# Mutating a minibinder against an HMA domain

The target is an HMA domain-containing protein from Actinomycetota.

Target sequence: MSSDTIDLTVTGMTCTGCSGKVRSALESTPGVAQADVSHETGLARVTPDGTVPAEDLDFALDEAVEGAGYRVAAS

Starting binder sequence: SARRERVRRMVRFLVIRAIARLVAAGRLSEEVTREDLERILRRAREAARRMLSPEDREIFEEEEREMRENFDEYREEIRAVARRARARLARAA

This is the structural model for those sequences.
């Protein structure tokens, strides 16, 4: 259980199929307990499982989104 | 197999982490040579020893061989990851 989440803004998601691909990629990343992804807002909210330092996880999550064919917006 | 796929995801994670750390240390060339691949794999292997069972390490070794045998293909992917890692460092400076 963790109260902390990592938020990403993902561009290019137009439907539930797209958000499903992004959710799957994020949840397949080591150190992730779950991911909630909305194509309507572009928000991906990732709950870490505590096994991976935040700095390593941030980059790995960006790479997971890129690998799924989408982009993470710079904020 | 589900086990094999889980190990492949862990390998990808460890390789990406190794790339980012080598970039931060200034120890990965922009071209990405075969020597750079070996540096990446060595770091990933060291981490894998702590995170993977002996049986799962066999799958890791298969992935290492595949990357060496298909270096030109993986080199382009590594270069893309490294460019993004460098951009991330530049923004933090």
């Amino acid at each position: 259980m963790s109260s902390d989440t990592i938020d990403l803004t993902v561009t290019g998601m137009t439907c539930t199929g797209c958000s499903g691909k992004v959710r799957s990629a994020l949840e397949s990343t080591p150190g992730v307990a779950q991911a909630d992804v909305s194509h309507e807002t572009g928000l991906a909210r990732v709950t870490p499982d505590g096994t991976v330092p935040a700095e390593d996880l941030d980059f790995a999550l960006d790479e997971a989104v890129e690998g799924a064919g989408y982009r993470v917006a710079a904020s | 197999s589900a086990r094999r796929e889980r190990v492949r995801r862990m390998v990808r994670f460890l390789v990406i982490r190794a790339i980012a750390r080598l970039v931060a240390a200034g120890r990965l060339s922009e071209e990405v040579t075969r020597e750079d691949l070996e540096r990446i794999l060595r770091r990933a292997r060291e981490a894998a020893r702590r995170m993977l069972s002996p049986e799962d390490r066999e799958i890791f070794e298969e992935e290492e061989r595949e990357m060496r045998e298909n270096f030109d293909e993986y080199r382009e992917e590594i270069r893309a990851v490294a460019r993004r890692a460098r951009a991330r460092l530049a923004r933090a400076a």

All structures and binding outcomes here come from computed models of the complex, not from measurements.

## Variant 1

Problem: Is predicted binding to the target diminished by Ala20→Arg, in the binder's first helix?

Solution: No, it is enhanced. Ala20 touches only the target's Phe59. Arginine keeps that contact, reaches Glu55 and forms a salt bridge with Asp56. Its long aliphatic stem and positive tip appear to suit an aromatic ring with acidic neighbours. This variant becomes the running best.

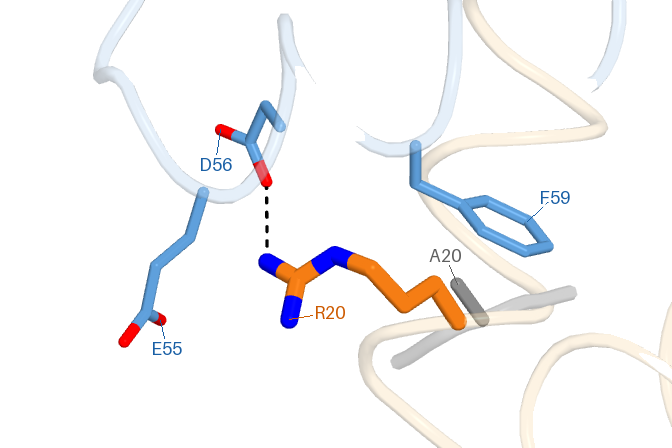
Ala20→Arg beside the target's Glu55, Asp56 and Phe59, with the old side chain in gray, the new one in orange and target residues in blue. The close-ups each come from a single predicted structure, whose polar contacts are dashed; a bond that most other predictions lack is treated as absent in the text.

## Variant 2

Problem: If Ile16→Arg + Arg20→Tyr went into the binder's first helix, would the modelled complex be more or less stable?

Solution: Less stable. Arg16 makes a salt bridge with the target's Glu63 but gives up isoleucine's packing against Phe59. Tyr20 stays on Phe59 while losing Glu55 and Asp56, although the binder's Arg17 now pairs with Asp56. Either mutation could be responsible, and neither is kept.

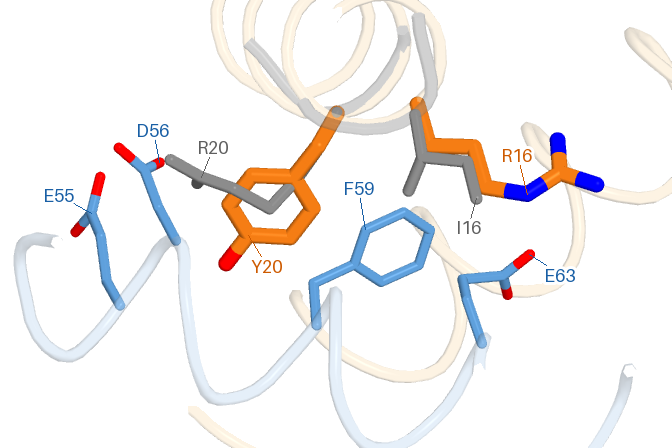
Ile16→Arg + Arg20→Tyr, with the target's Glu55, Asp56, Phe59 and Glu63.

## Variant 3

Problem: Does Arg84→His, in the binder's fourth helix, strengthen its predicted hold on the target?

Solution: No, predicted binding gets much weaker. Arg84 forms a salt bridge with the target's Glu63 and lies against Glu66. Histidine touches Phe59 and Asp62 and hydrogen-bonds to Glu63, but a short, mostly neutral ring is probably a poor substitute for a positive charge among these acids. Arg84 stays.

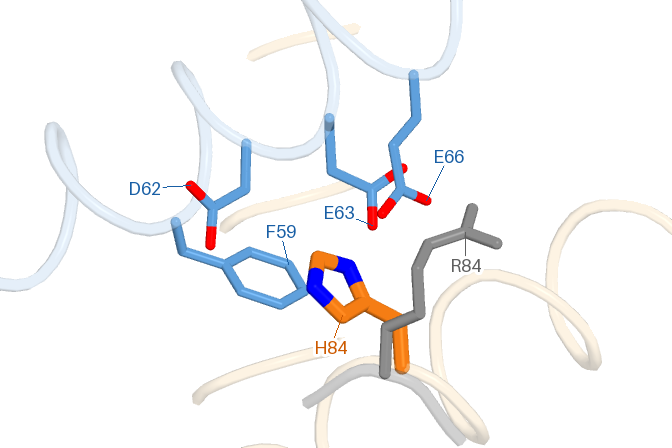
Arg84→His, with the target's Phe59, Asp62, Glu63 and Glu66.

## Variant 4

Problem: Will Arg20→Gln + Ala85→Thr let the binder engage the target more strongly in the model?

Solution: No, far less strongly. The prediction no longer places the binder reliably, so the new contacts cannot be read. Glutamine removes the charge that pairs with the target's Asp56, and branched threonine may crowd the spot where Ala85, in the fourth helix, meets the target's Phe59. Their effects cannot be separated, and both are dropped.

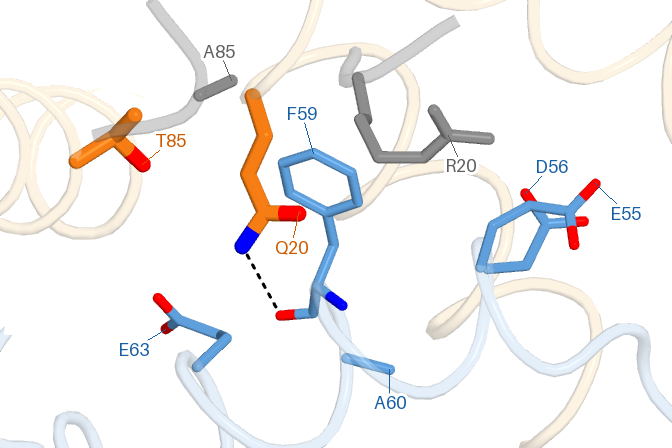
Arg20→Gln + Ala85→Thr, with the target's Glu55, Asp56, Phe59, Ala60 and Glu63.

## Variant 5

Problem: Does Arg88→Met + Arg91→Asn, near the end of the fourth helix, make this a weaker predicted binder?

Solution: Yes, much weaker. Arg88 rests against the target's Asp58 and Phe59 and forms salt bridges with Asp58 and Asp62, whereas methionine keeps only Phe59. Asn91 loses arginine's faint touch on the target's Ala74. The lost charge pairing is the likelier cause, though neither mutation is tested alone. Both are rejected.

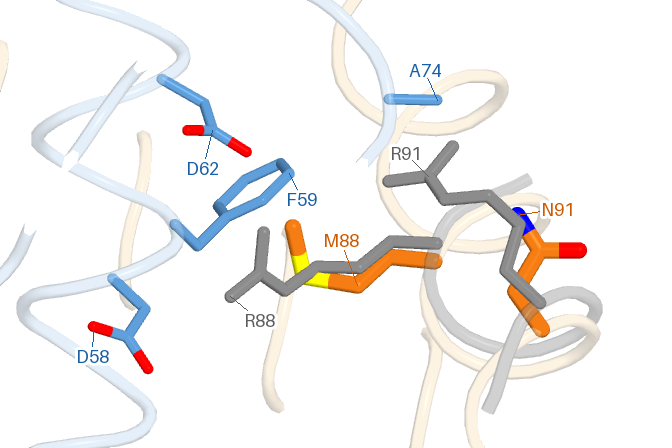
Arg88→Met + Arg91→Asn, with the target's Asp58, Phe59, Asp62 and Ala74.

## Variant 6

Problem: What would you expect if Arg88→Lys were applied to the binder's fourth helix?

Solution: Expect stronger binding, according to the model. Lysine keeps the salt bridge with the target's Asp62 but sheds arginine's contacts with Asp58 and Phe59, while the binder's Arg91 settles against Ala74. The contacts do not clearly explain the gain, though they suggest that the pairing with Asp62 is the one worth preserving. The running best now carries Arg20 and Lys88.

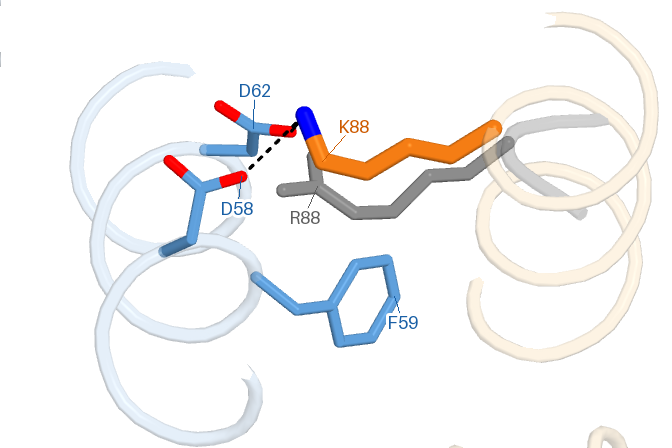
Arg88→Lys, with the target's Asp58, Phe59 and Asp62.

## Variant 7

Problem: Is predicted binding diminished in the Val81→Ile variant?

Solution: No, it is about the same. From the fourth helix, both side chains pack against the target's Phe59 and Glu63. The site seems to have room for an extra methylene without rewarding it. The running best keeps Val81.

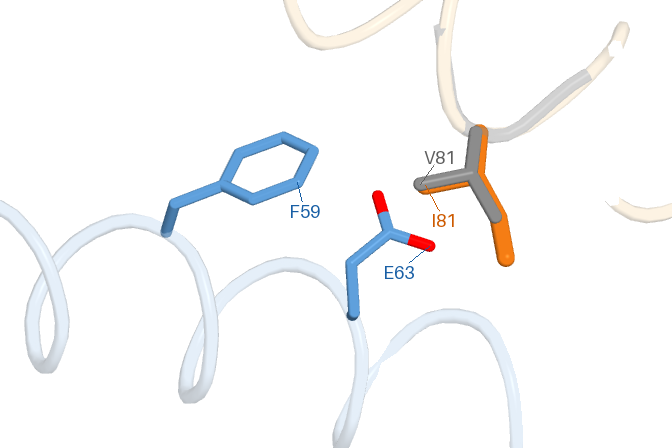
Val81→Ile, with the target's Phe59 and Glu63.

## Variant 8

Problem: With Arg9→Asn in the binder's first helix, would the modelled complex be more or less stable?

Solution: About equally stable. Arg9 only grazes the target's Ser28, and asparagine brushes Ser28 and Pro30. This position lies at the rim of the interface with no salt bridge to lose, which may explain the indifference. The running best is unchanged.

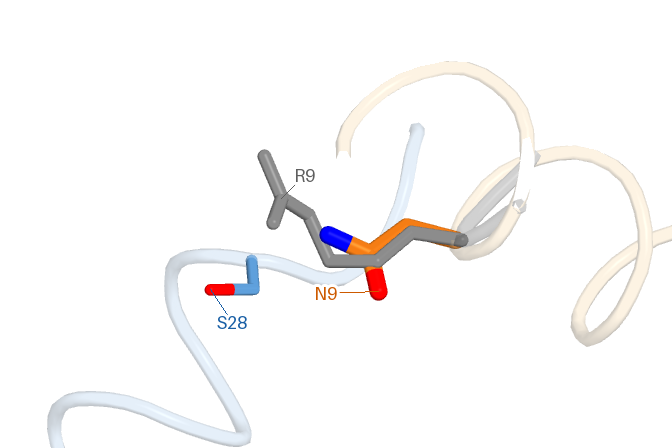
Arg9→Asn, with the target's Ser28.

## Variant 9

Problem: Does Arg20→Ala strengthen the binder's predicted grip on the target?

Solution: No, predicted binding gets weaker. Alanine still touches the target's Phe59 but cannot reach Glu55 or Asp56. The binder's Arg17 picks up a salt bridge with Asp56, apparently without making up the loss. This reversal agrees with variant 1, and Arg20 stays.

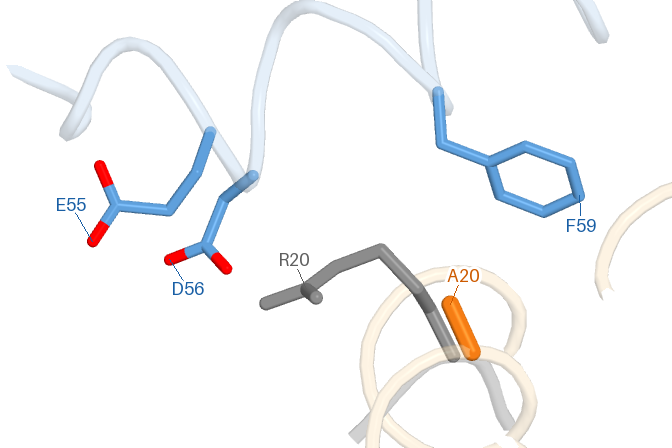
Arg20→Ala, with the target's Glu55, Asp56 and Phe59.

## Variant 10

Problem: Will Ile16→Leu let the binder engage the target more strongly in the model?

Solution: No, less strongly. Ile16 packs against the target's Phe59 and Glu63, but leucine retains only Glu63. The residues are isomers, so the position of the branch probably decides whether the side chain meets the ring. The binder's Arg9 gains contact with Ser28 and its Arg20 a salt bridge with Glu55, yet the variant still falls behind. Ile16 is retained.

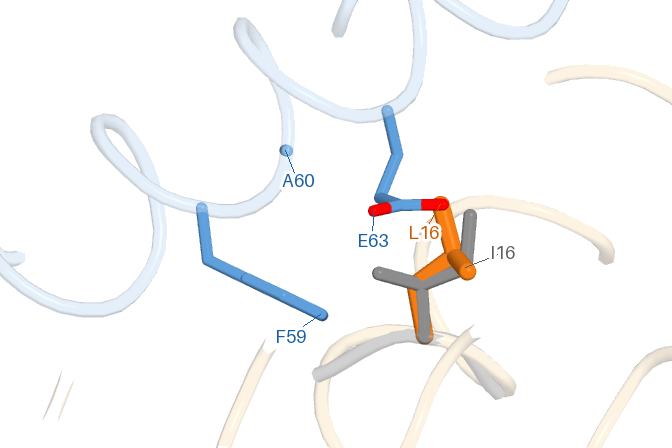
Ile16→Leu, with the target's Phe59, Ala60 and Glu63.

## Variant 11

Problem: Does Glu58→Arg, in the binder's third helix, make it a weaker predicted binder?

Solution: No, predicted binding is essentially unchanged. Neither side chain makes lasting contact with the target. Elsewhere, the binder's Arg84 gains a salt bridge with the target's Glu66, and Arg91 leaves Ala74. Positive charge away from the interface seems to offer little, even against an acidic surface. The mutation is not kept.

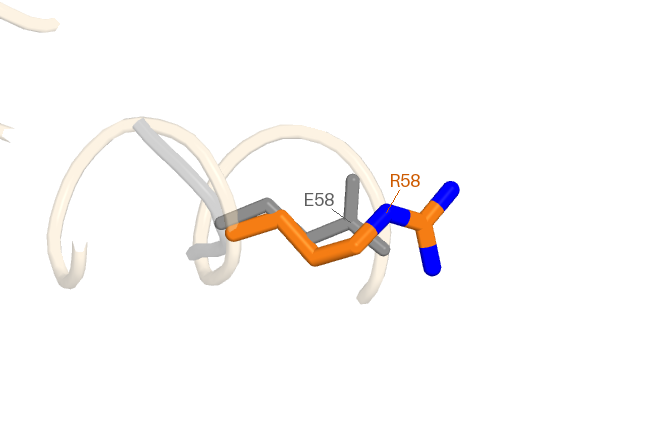
Glu58→Arg, with no target residue close enough to be drawn.

## Variant 12

Problem: What would you expect from Ile16→Phe in the binder's first helix?

Solution: Expect weaker binding, going by the prediction. Although larger, phenylalanine touches only the target's Glu63, and the binder's Arg91 also loses Ala74. Like arginine and leucine at position 16, it misses the target's Phe59, which suggests that isoleucine's shape matters more than bulk or hydrophobicity alone. Ile16 stays.

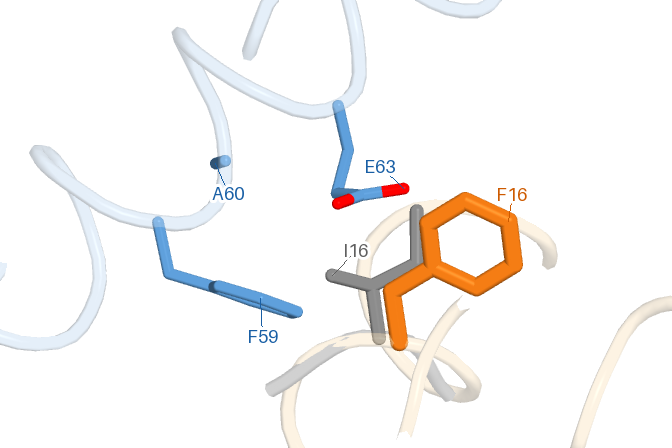
Ile16→Phe, with the target's Phe59, Ala60 and Glu63.

## Variant 13

Problem: Is predicted binding diminished in the Lys88→His variant?

Solution: Yes, diminished. Histidine trades the salt bridge with the target's Asp62 for packing against Phe59. The binder's Val81 also loses Glu63, while Arg9 gains Ser28. As at position 84, histidine probably lacks the reach and dependable charge that an acidic partner needs. Lys88 is retained.

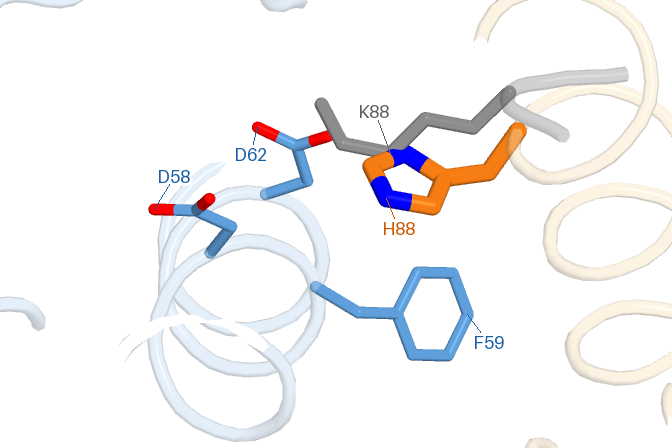
Lys88→His, with the target's Asp58, Phe59 and Asp62.

## Variant 14

Problem: If Lys88→Leu went into the binder, would the modelled complex be more or less stable?

Solution: Much less stable. Leucine cannot pair with the target's Asp62 and only skims Phe59. The binder's Arg91 loses Ala74, and gains by Arg9 at Ser28 and Arg20 at Glu55 do not compensate. Together with the methionine and histidine variants, this points to a need for positive charge at position 88. Lys88 stays.

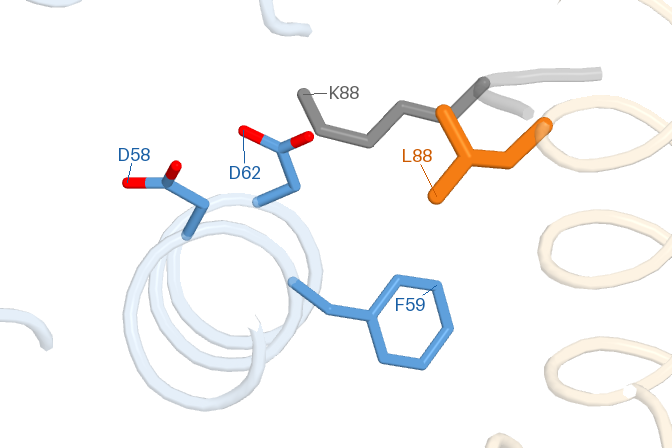
Lys88→Leu, with the target's Asp58, Phe59 and Asp62.

## Variant 15

Problem: Does Ala85→Gly, in the fourth helix, strengthen the binder's predicted hold?

Solution: No, predicted binding gets much weaker. Removing the methyl group ends this position's contact with the target's Phe59, and the effects spread. The binder's Val81 also loses Phe59, and Arg20 loses Glu55 and Asp56. New contacts appear from binder to target: Arg9 to Ser28, Phe13 to Phe59 and Arg17 to Asp56. Glycine may leave a gap and loosen the helix, shifting the fit. Ala85 is retained.

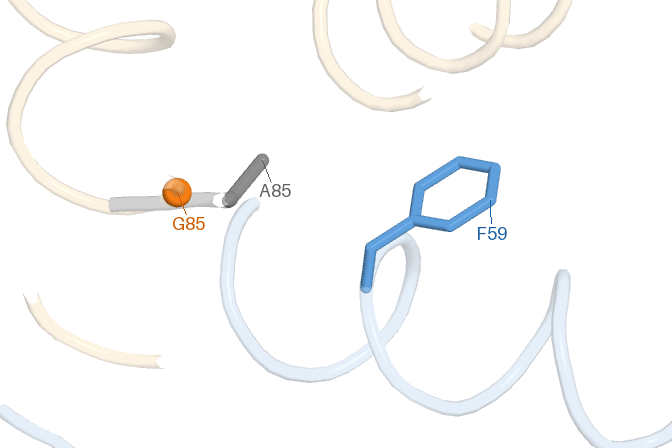
Ala85→Gly, with the target's Phe59.

## Variant 16

Problem: Will Arg20→Phe let the binder engage the target more strongly in the model?

Solution: No, less strongly. The new ring packs against the target's Phe59 but abandons Glu55 and Asp56, and the binder's Arg17 again pairs with Asp56. Alanine, tyrosine and phenylalanine all touch Phe59 from here, so arginine's advantage probably lies in also reaching the acids. Arg20 stays.

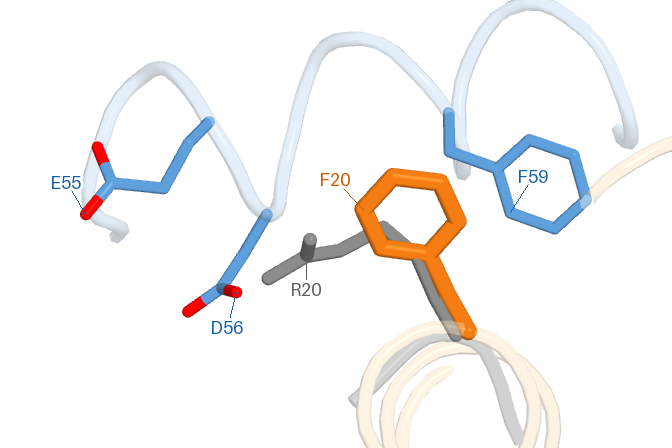
Arg20→Phe, with the target's Glu55, Asp56 and Phe59.

## Variant 17

Problem: Does Arg21→Gln, in the first helix, make this a weaker predicted binder?

Solution: Yes, weaker. The salt bridge from Arg21 to the target's Asp56 dwindles to a faint touch. The binder's Arg17 pairs with Asp56 and Arg9 gains Ser28, but a neutral amide at position 21 seems unable to replace the charge. Arg21 is retained.

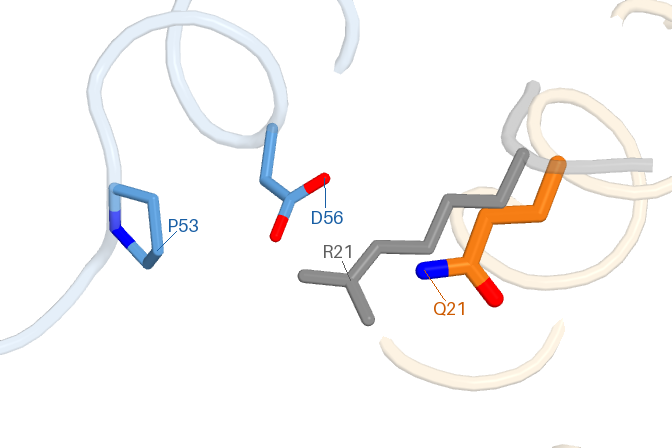
Arg21→Gln, with the target's Pro53 and Asp56.

## Variant 18

Problem: What would you expect if Val7→Ala + Arg9→Asn were applied to the binder's first helix?

Solution: Expect stronger binding, according to the model. Position 7 has no stable target contact before or after, and Asn9 brushes the target's Ser28 and Pro30 where arginine grazes Ser28. Farther away, the binder's Arg84 gains a salt bridge with Glu66, but that also appears in variant 11 without benefit, so the contacts leave the gain unexplained. Arg9→Asn alone makes little difference, which points to Val7→Ala or to the combination. Both mutations are carried forward.

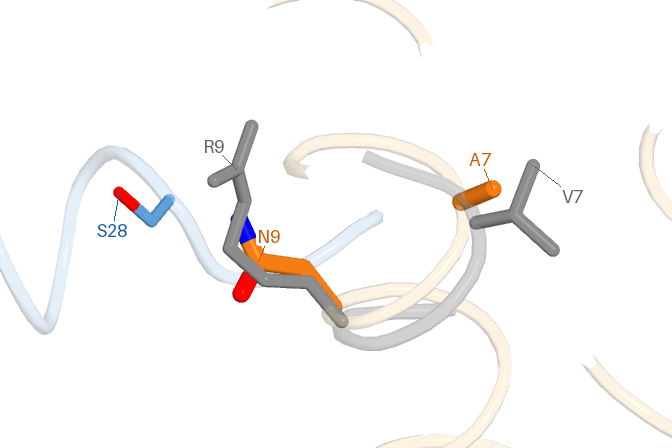
Val7→Ala + Arg9→Asn, with the target's Ser28.

## What this target wants from a binder

The best design overall is variant 18, which differs from the start by Val7→Ala + Arg9→Asn + Ala20→Arg + Arg88→Lys. It is predicted to bind far better than the starting binder, with a confidently modelled interface.

Final binder sequence: SARRERARNMVRFLVIRAIRRLVAAGRLSEEVTREDLERILRRAREAARRMLSPEDREIFEEEEREMRENFDEYREEIRAVARRARAKLARAA

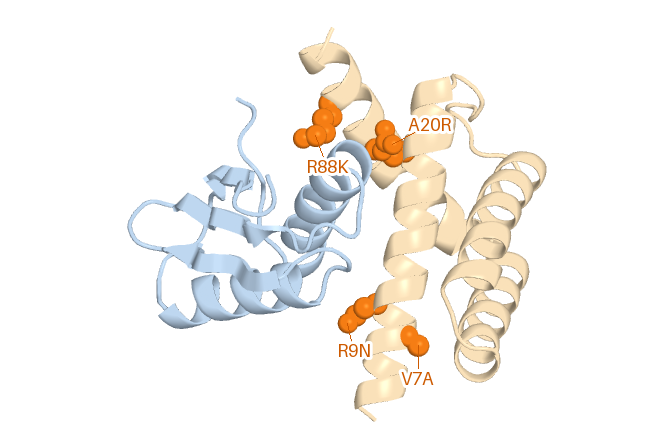
The whole final complex, with the target in pale blue, the binder in pale orange and side chains that differ from the start as orange spheres.

The predictions favor close packing around the target's Phe59, supplied by the binder's first and fourth helices. That means isoleucine at position 16, alanine at 85, and valine or isoleucine at 81. The binder's Met10 also meets the target's Pro30, and Phe13 meets Pro30, Val52 and Ala60, though neither position is varied here.

Around this core, the predictions favor long, positive side chains facing the target's acids. Arg20 and Arg21 pair with Asp56, Arg84 with Glu63 and Glu66, and Lys88 with Asp62, where lysine does better than arginine. Position 9 tolerates arginine or asparagine, and added positive charge at the binder's distant position 58 brings no predicted gain.

The models argue against neutral or hydrophobic replacements at positions 20, 21, 84 and 88, leucine or phenylalanine at 16, and glycine at 85. They favor keeping the snug fit against Phe59 together with the salt bridges that surround it.